Student: The target is the bacterial secretory immunoglobulin A-binding protein EsiB: MRNFMRTTLLACVLSLCPVASGSAGPVEDGTLAFVRGDYATALRLLRPLAEQGDAKAQFNLGVMYVRGAGVPRDHVVAHKWLNLAANRYPASEENWRIKTTKLRKVIATLMTPAQIAEAQRLAREWKPKKK

The starting minibinder is: MKEEEENLELLAIILGALGEPESEEELEKYVKALKEFLKENSPEFKDIDLDKYDDEIKELVKRFGEIAGKEPISEEDLEELEEILEKIKEKSKQ

The two are predicted to dock like this:
Amino acid sequence: MRNFMRTTLLACVLSLCPVASGSAGPVEDGTLAFVRGDYATALRLLRPLAEQGDAKAQFNLGVMYVRGAGVPRDHVVAHKWLNLAANRYPASEENWRIKTTKLRKVIATLMTPAQIAEAQRLAREWKPKKK
Amino acid sequence: MKEEEENLELLAIILGALGEPESEEELEKYVKALKEFLKENSPEFKDIDLDKYDDEIKELVKRFGEIAGKEPISEEDLEELEEILEKIKEKSKQ
């Protein structure tokens, strides 16, 4: 059995930033909830982290808006979150920054110039929340 | 070798994020977006007229989205998704 390929494929198919088995934390828990189709739990765990600037949470939240998973489908909001994520990955996660940037570009091809401009404005005005 | 795995991962991420199109119009947009992505990110597709494969690409995109939306996604489903990705990649060799 090709456990590496199957696990990686599942994460990619669900368009999730992969989490290691046995990892703990709210991003990992939110990702697992999304894998199980529990979108309400996924949003509850991921949205606060995305608002605090966690790039993986922002990526996953962006994907939820592309798909309409637990939220109404919204390419403008998705593009905003993917843009923010692409600018906040640490240097050790350059592969994910690149993947996020390329996904954002694909989503942009589905948007009008006015929608892209709105998404860019939302990303520019966004500020991380403190807690 | 590494690049081929990363290209398949990215393709899966793209198709999974797009999901199942809700209309023929949306399917056309997804296929257009996928063709642009392939030409820009896979040099082997630069000289390929992907418009010749529109019906095949539409079928693969629809099926990928259908399977990716299942709850749960089974091992057999993952095998089919992998086959879909390989079929899309094989168009670069036609």

Tutor: Every structure and outcome here is a prediction, with no measured affinity behind it.

Student: I'm curious whether I14L, E26D, A33G and I73P leave the target bound more firmly than the starting design does.

Tutor: No, less firmly, by prediction. In the binder's first helix, L14 keeps target V106 but loses L103. In a binder loop, P73 only grazes target L10, where isoleucine covered L10 and L14. D26 preserves the salt bridge to target R73, so thinner hydrophobic contact may be responsible, though no edit is isolated.

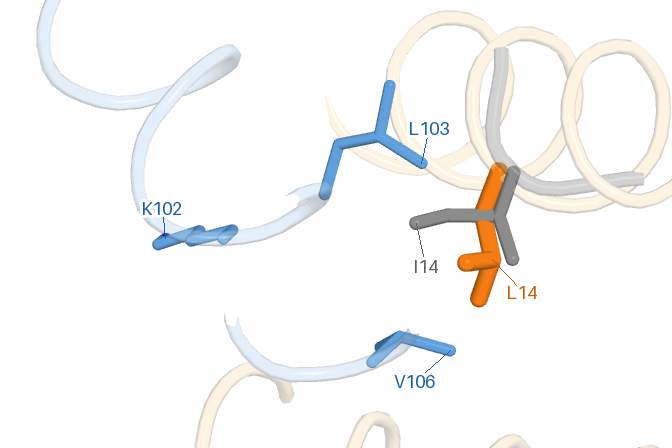
I14L beside target K102, L103 and V106, with the old side chain gray, the new orange and target residues blue. These views use one predicted model apiece and draw its polar contacts as dashes; the text follows the consensus of the predictions, so the two can differ.

Student: Does I13N enhance binding?

Tutor: No, it reduces predicted binding. This first-helix isoleucine rests against target C12 and W96. Asparagine hydrogen-bonds to the C12 backbone but loses W96, probably a poor trade in hydrophobic surroundings.

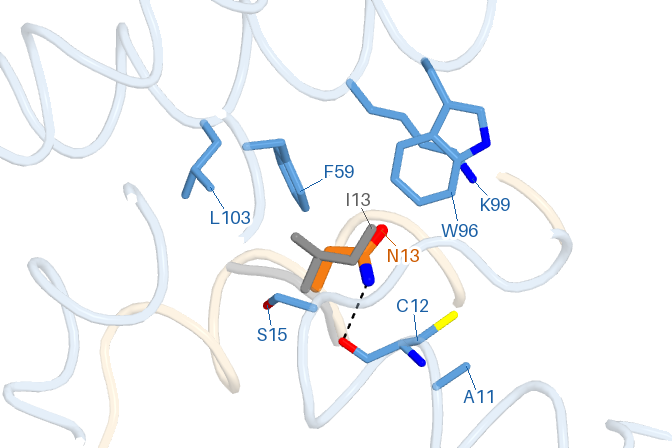
I13N among target C12, S15, F59 and W96.

Student: After A33F, does the binder bind more or less avidly?

Tutor: Less avidly, the model suggests. The second-helix alanine skims target V106, T109 and L110. Phenylalanine presses on V106, but the pose shifts and binder I13 loses target C12 and S15. The ring may be too bulky here.

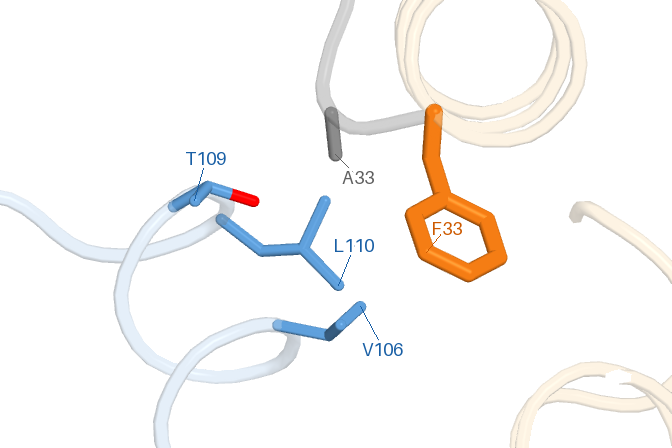
A33F near target V106, T109 and L110.

Student: Would swapping in I13F, A17F, K29R and A33L improve our hit?

Tutor: No, a large predicted setback, with no reliable placement on the target. Binder positions 13, 17 and 33 all face the target and all grow, so crowding is plausible, but the culprit is unknown.

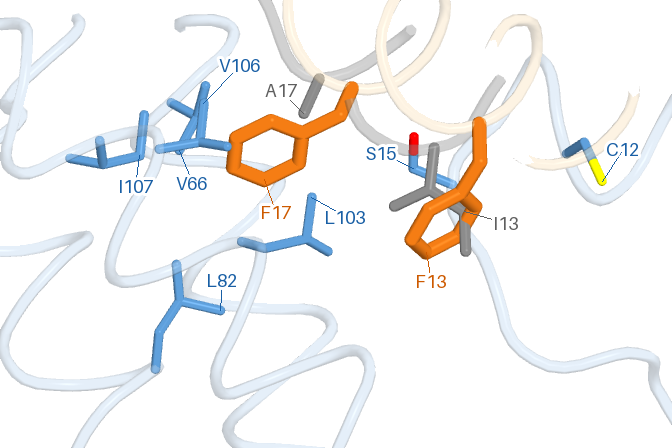
I13F and A17F with target C12, S15, L103 and V106.

Student: Do L18N, E22I, E75D and E79D give a firmer hold?

Tutor: No, a far weaker one is predicted, and the pose is uncertain. In the incumbent, binder L18 brushes target V66, I107 and L110, E22 pairs with target R73, and E75 and E79 with target R6. Adding polarity by a hydrophobic patch, removing one acid and shortening others could each contribute.

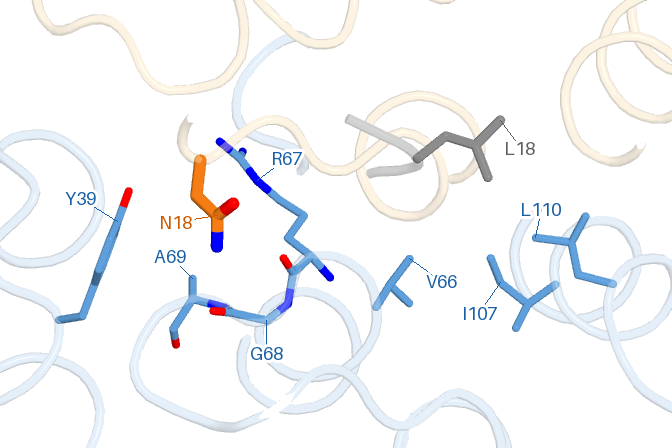
L18N, laid onto the earlier pose, near target V66, I107 and L110.

Student: Does E26Y enhance binding?

Tutor: No, computed binding falls. The second-helix glutamate forms a salt bridge with target R73, while tyrosine merely brushes target H75. Losing the charge pair is the likely cost.

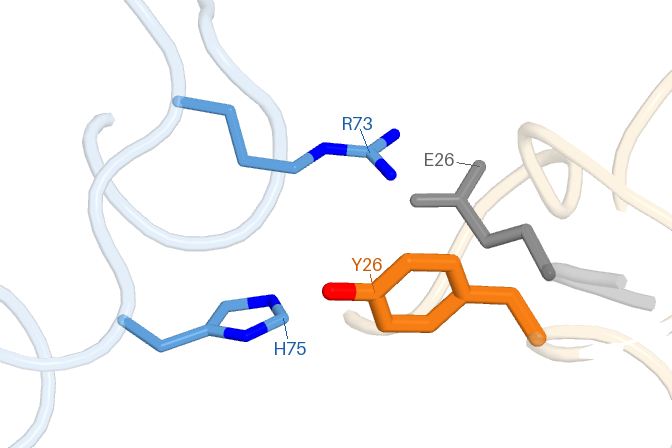
E26Y beside target R73 and H75.

Student: After I13Y, is binding more or less avid?

Tutor: Less avid, as modelled. Tyrosine keeps target W96 and reaches F59 and K99, but gives up C12 and the backbone hydrogen bond to S15. Binder I73 also loses target L14. The ring finds room, though its hydroxyl may be awkward to bury.

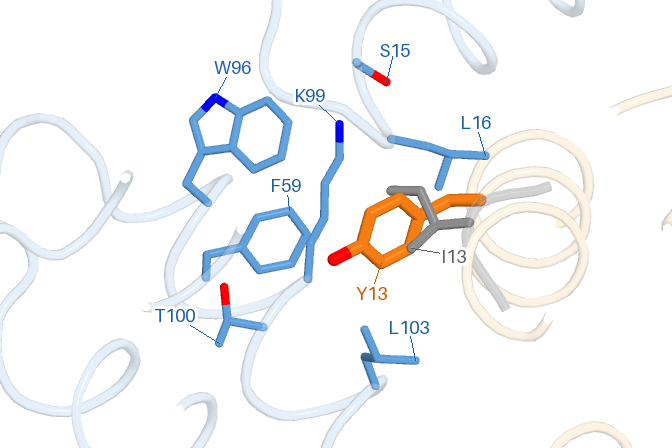
I13Y among target F59, W96, K99 and L103.

Student: Would A12Y, Y30I, N41Q and L81Y improve our hit?

Tutor: No, the prediction is a major setback. Binder Y12 meets target R6 instead of C12, I30 cannot make tyrosine's hydrogen bond to target R73, and Y81 loses target V13. Q41 retains the bond to target K102, making it the least obvious suspect.

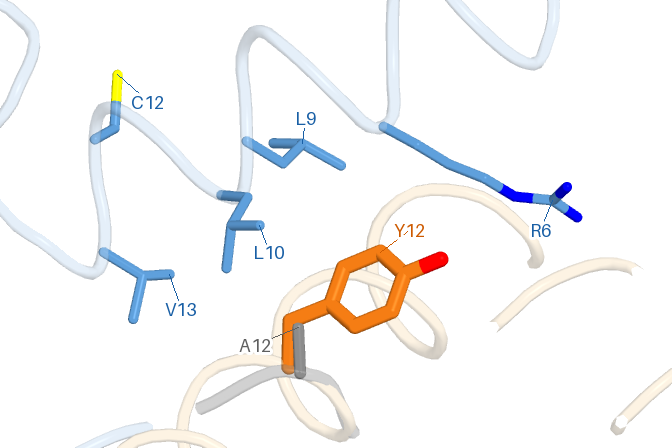
A12Y near target R6, L9 and C12.

Student: I wonder whether E71R leaves the target bound more firmly.

Tutor: Yes, more firmly in the prediction, so E71R is carried forward. The binder's loop glutamate hydrogen-bonded to target Y39. Arginine instead bonds to the backbone of target V13, F34 and V35 and lies along R36 and G37. Its long side chain suits backbone carbonyls, apparently outweighing repulsion from target R67 and the first helix's lost bonds to target S15.

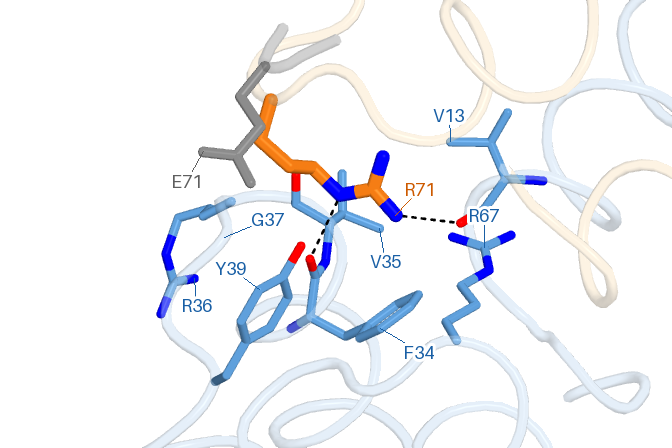
E71R with target V13, F34, V35, Y39 and R67.

Student: Does E22R enhance binding?

Tutor: No, predicted binding is about unaltered, and the incumbent stays. This loop residue still lies against target R73, but like charges replace a salt bridge. Perhaps that pairing matters little, since binder E26 also serves R73.

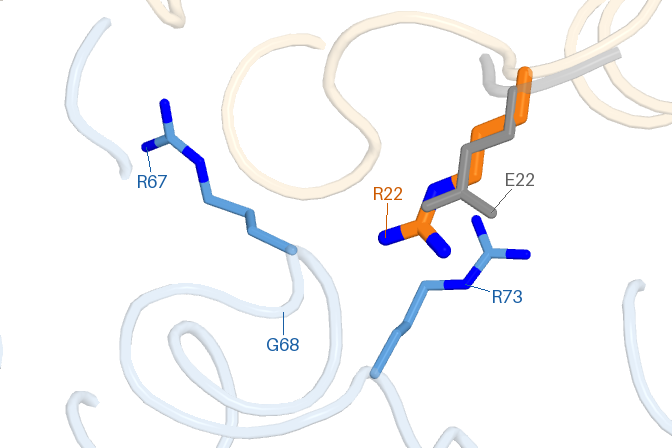
E22R near target R67, G68 and R73.

Student: After E5K, I13N, A33I and R71E, is binding more or less avid?

Tutor: Much less avid, the calculations suggest. The pose moves, and binder positions 5, 13 and 71 lose steady contact, although I33 gains target V106 and L110. Both I13N and undoing the arginine fit earlier single-edit results, but their shares are unknown.

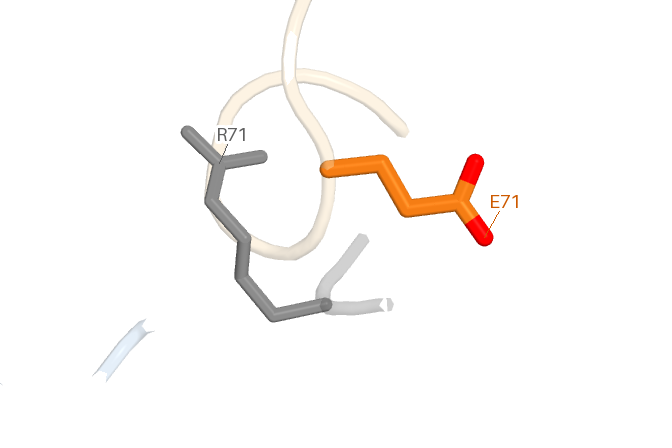
R71E, with the old binder laid onto the new pose and no target residue close enough to draw.

Student: Would G16N, A17E, R71V and L78F improve our hit?

Tutor: No, a large setback is expected. In a shifted pose, binder N16 loses the backbone bond to target R67, V71 touches only target V35, and F78 trades target L10 for R6. Binder E17 gains a salt bridge to R67 but leaves target L103, which evidently does not rescue the set.

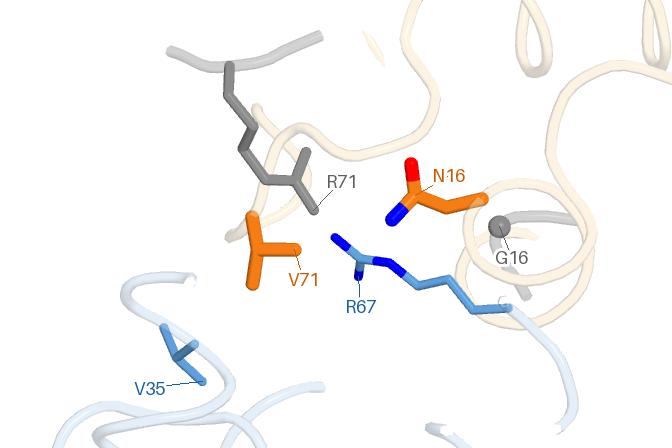
R71V and G16N near target V35 and R67, with the old binder laid onto the new pose.

Student: Do E5D, I14V, R71M and E79V make the hold firmer?

Tutor: No, it is predicted to loosen. Binder M71 reaches target V35 but cannot supply arginine's hydrogen bonds. Binder D5 loses target F4, V14 keeps target V106, and V79 surrenders its salt bridge to target R6. The lost polar contacts may explain it.

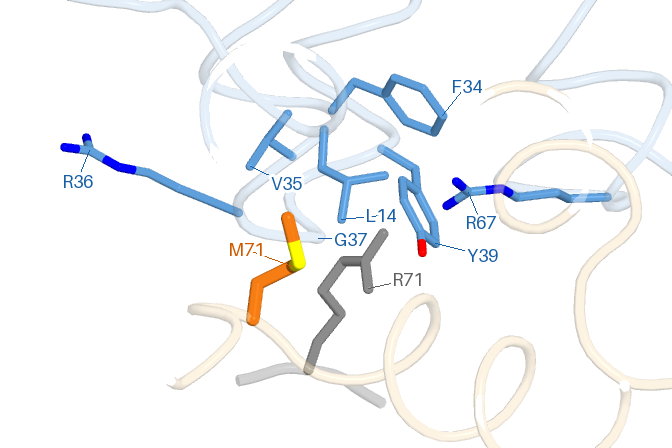
R71M beside target F34, V35, R36 and G37.

Student: Does the variant with A17E, R71G, E76I and L81F enhance binding?

Tutor: No, modelled binding drops sharply. The pose shifts, and binder G71, I76 and F81 make no lasting contact. Binder E17 again exchanges target L103 for R67. Every variant dropping R71 has fared worse, though always with other edits aboard.

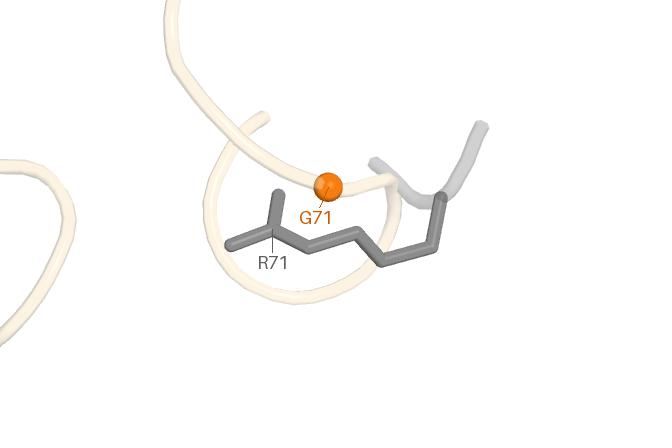
R71G, with the old binder laid onto the new pose and no target residue within drawing range.

Student: After A12L, L18Y, E36Y and E82M, is binding more or less avid?

Tutor: Far less avid, by prediction, and no dependable pose emerges. The incumbent's E82, on the fourth helix, forms salt bridges with target R2 and R6, which methionine cannot do. The other edits enlarge lightly touching residues and might add crowding.

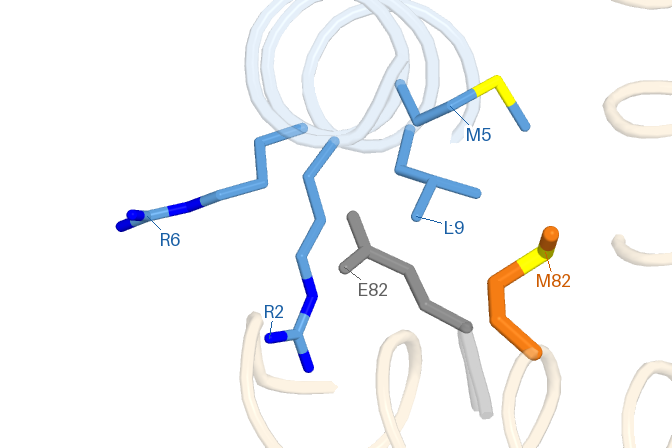
E82M near target R2, M5, R6 and L9.

Student: Would I13F, G16K, E36I and G69D improve our hit?

Tutor: Yes, a predicted improvement, and all four are kept. In a shifted pose, binder F13 nestles among target L16, F59, W96, K99 and L103, with no hydroxyl to bury. Binder K16 lies against target L14 and L16 and keeps its backbone bond to R67, despite their like charges. Binder I36 settles against target T109, and D69 adds a salt bridge to R67. No edit earns sole credit, and I13F also appeared in a set that fared far worse.

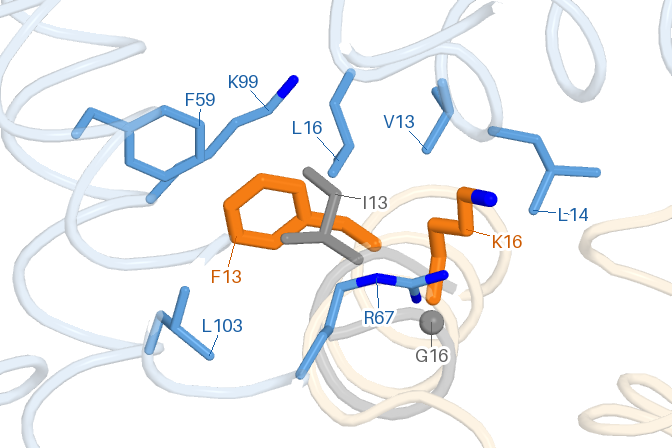
I13F and G16K among target L14, L16, F59, R67 and L103.

Student: Which design comes out best?

Tutor: This one, carrying I13F, G16K, E36I, G69D and E71R: MKEEEENLELLAFILKALGEPESEEELEKYVKALKIFLKENSPEFKDIDLDKYDDEIKELVKRFGEIADKRPISEEDLEELEEILEKIKEKSKQ

It is predicted to bind better than the start, with a confident interface. R71, however, is no longer among its main contacts.

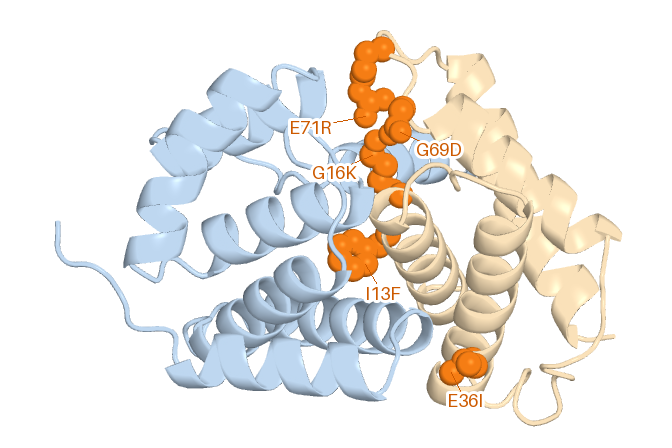
The final complex, target pale blue and binder pale orange, with changed side chains as orange spheres.

Student: So what does this target want from a binder?

Tutor: The predictions favor a hydrophobic center: binder F13 against target F59 and W96, I14 and A17 against L103, L18 and F37 against V106, and Y30 against L110. Binder F64, L78, L81 and L85 cover the target stretch from T7 to L14.

Around that, they favor acids facing basic target residues: binder E9 with K99, E26 with R73, D69 with R67, and E82 and E86 with R6. Binder N41 hydrogen-bonds to target K102. Arginine at binder 71 helps in the earlier pose, while position 22 tolerates either charge.

They disfavor asparagine or tyrosine at binder 13, phenylalanine at 33 and tyrosine at 26. Glutamate at 17 and replacements for L18 or E82 also look risky, though that evidence comes only from combined edits.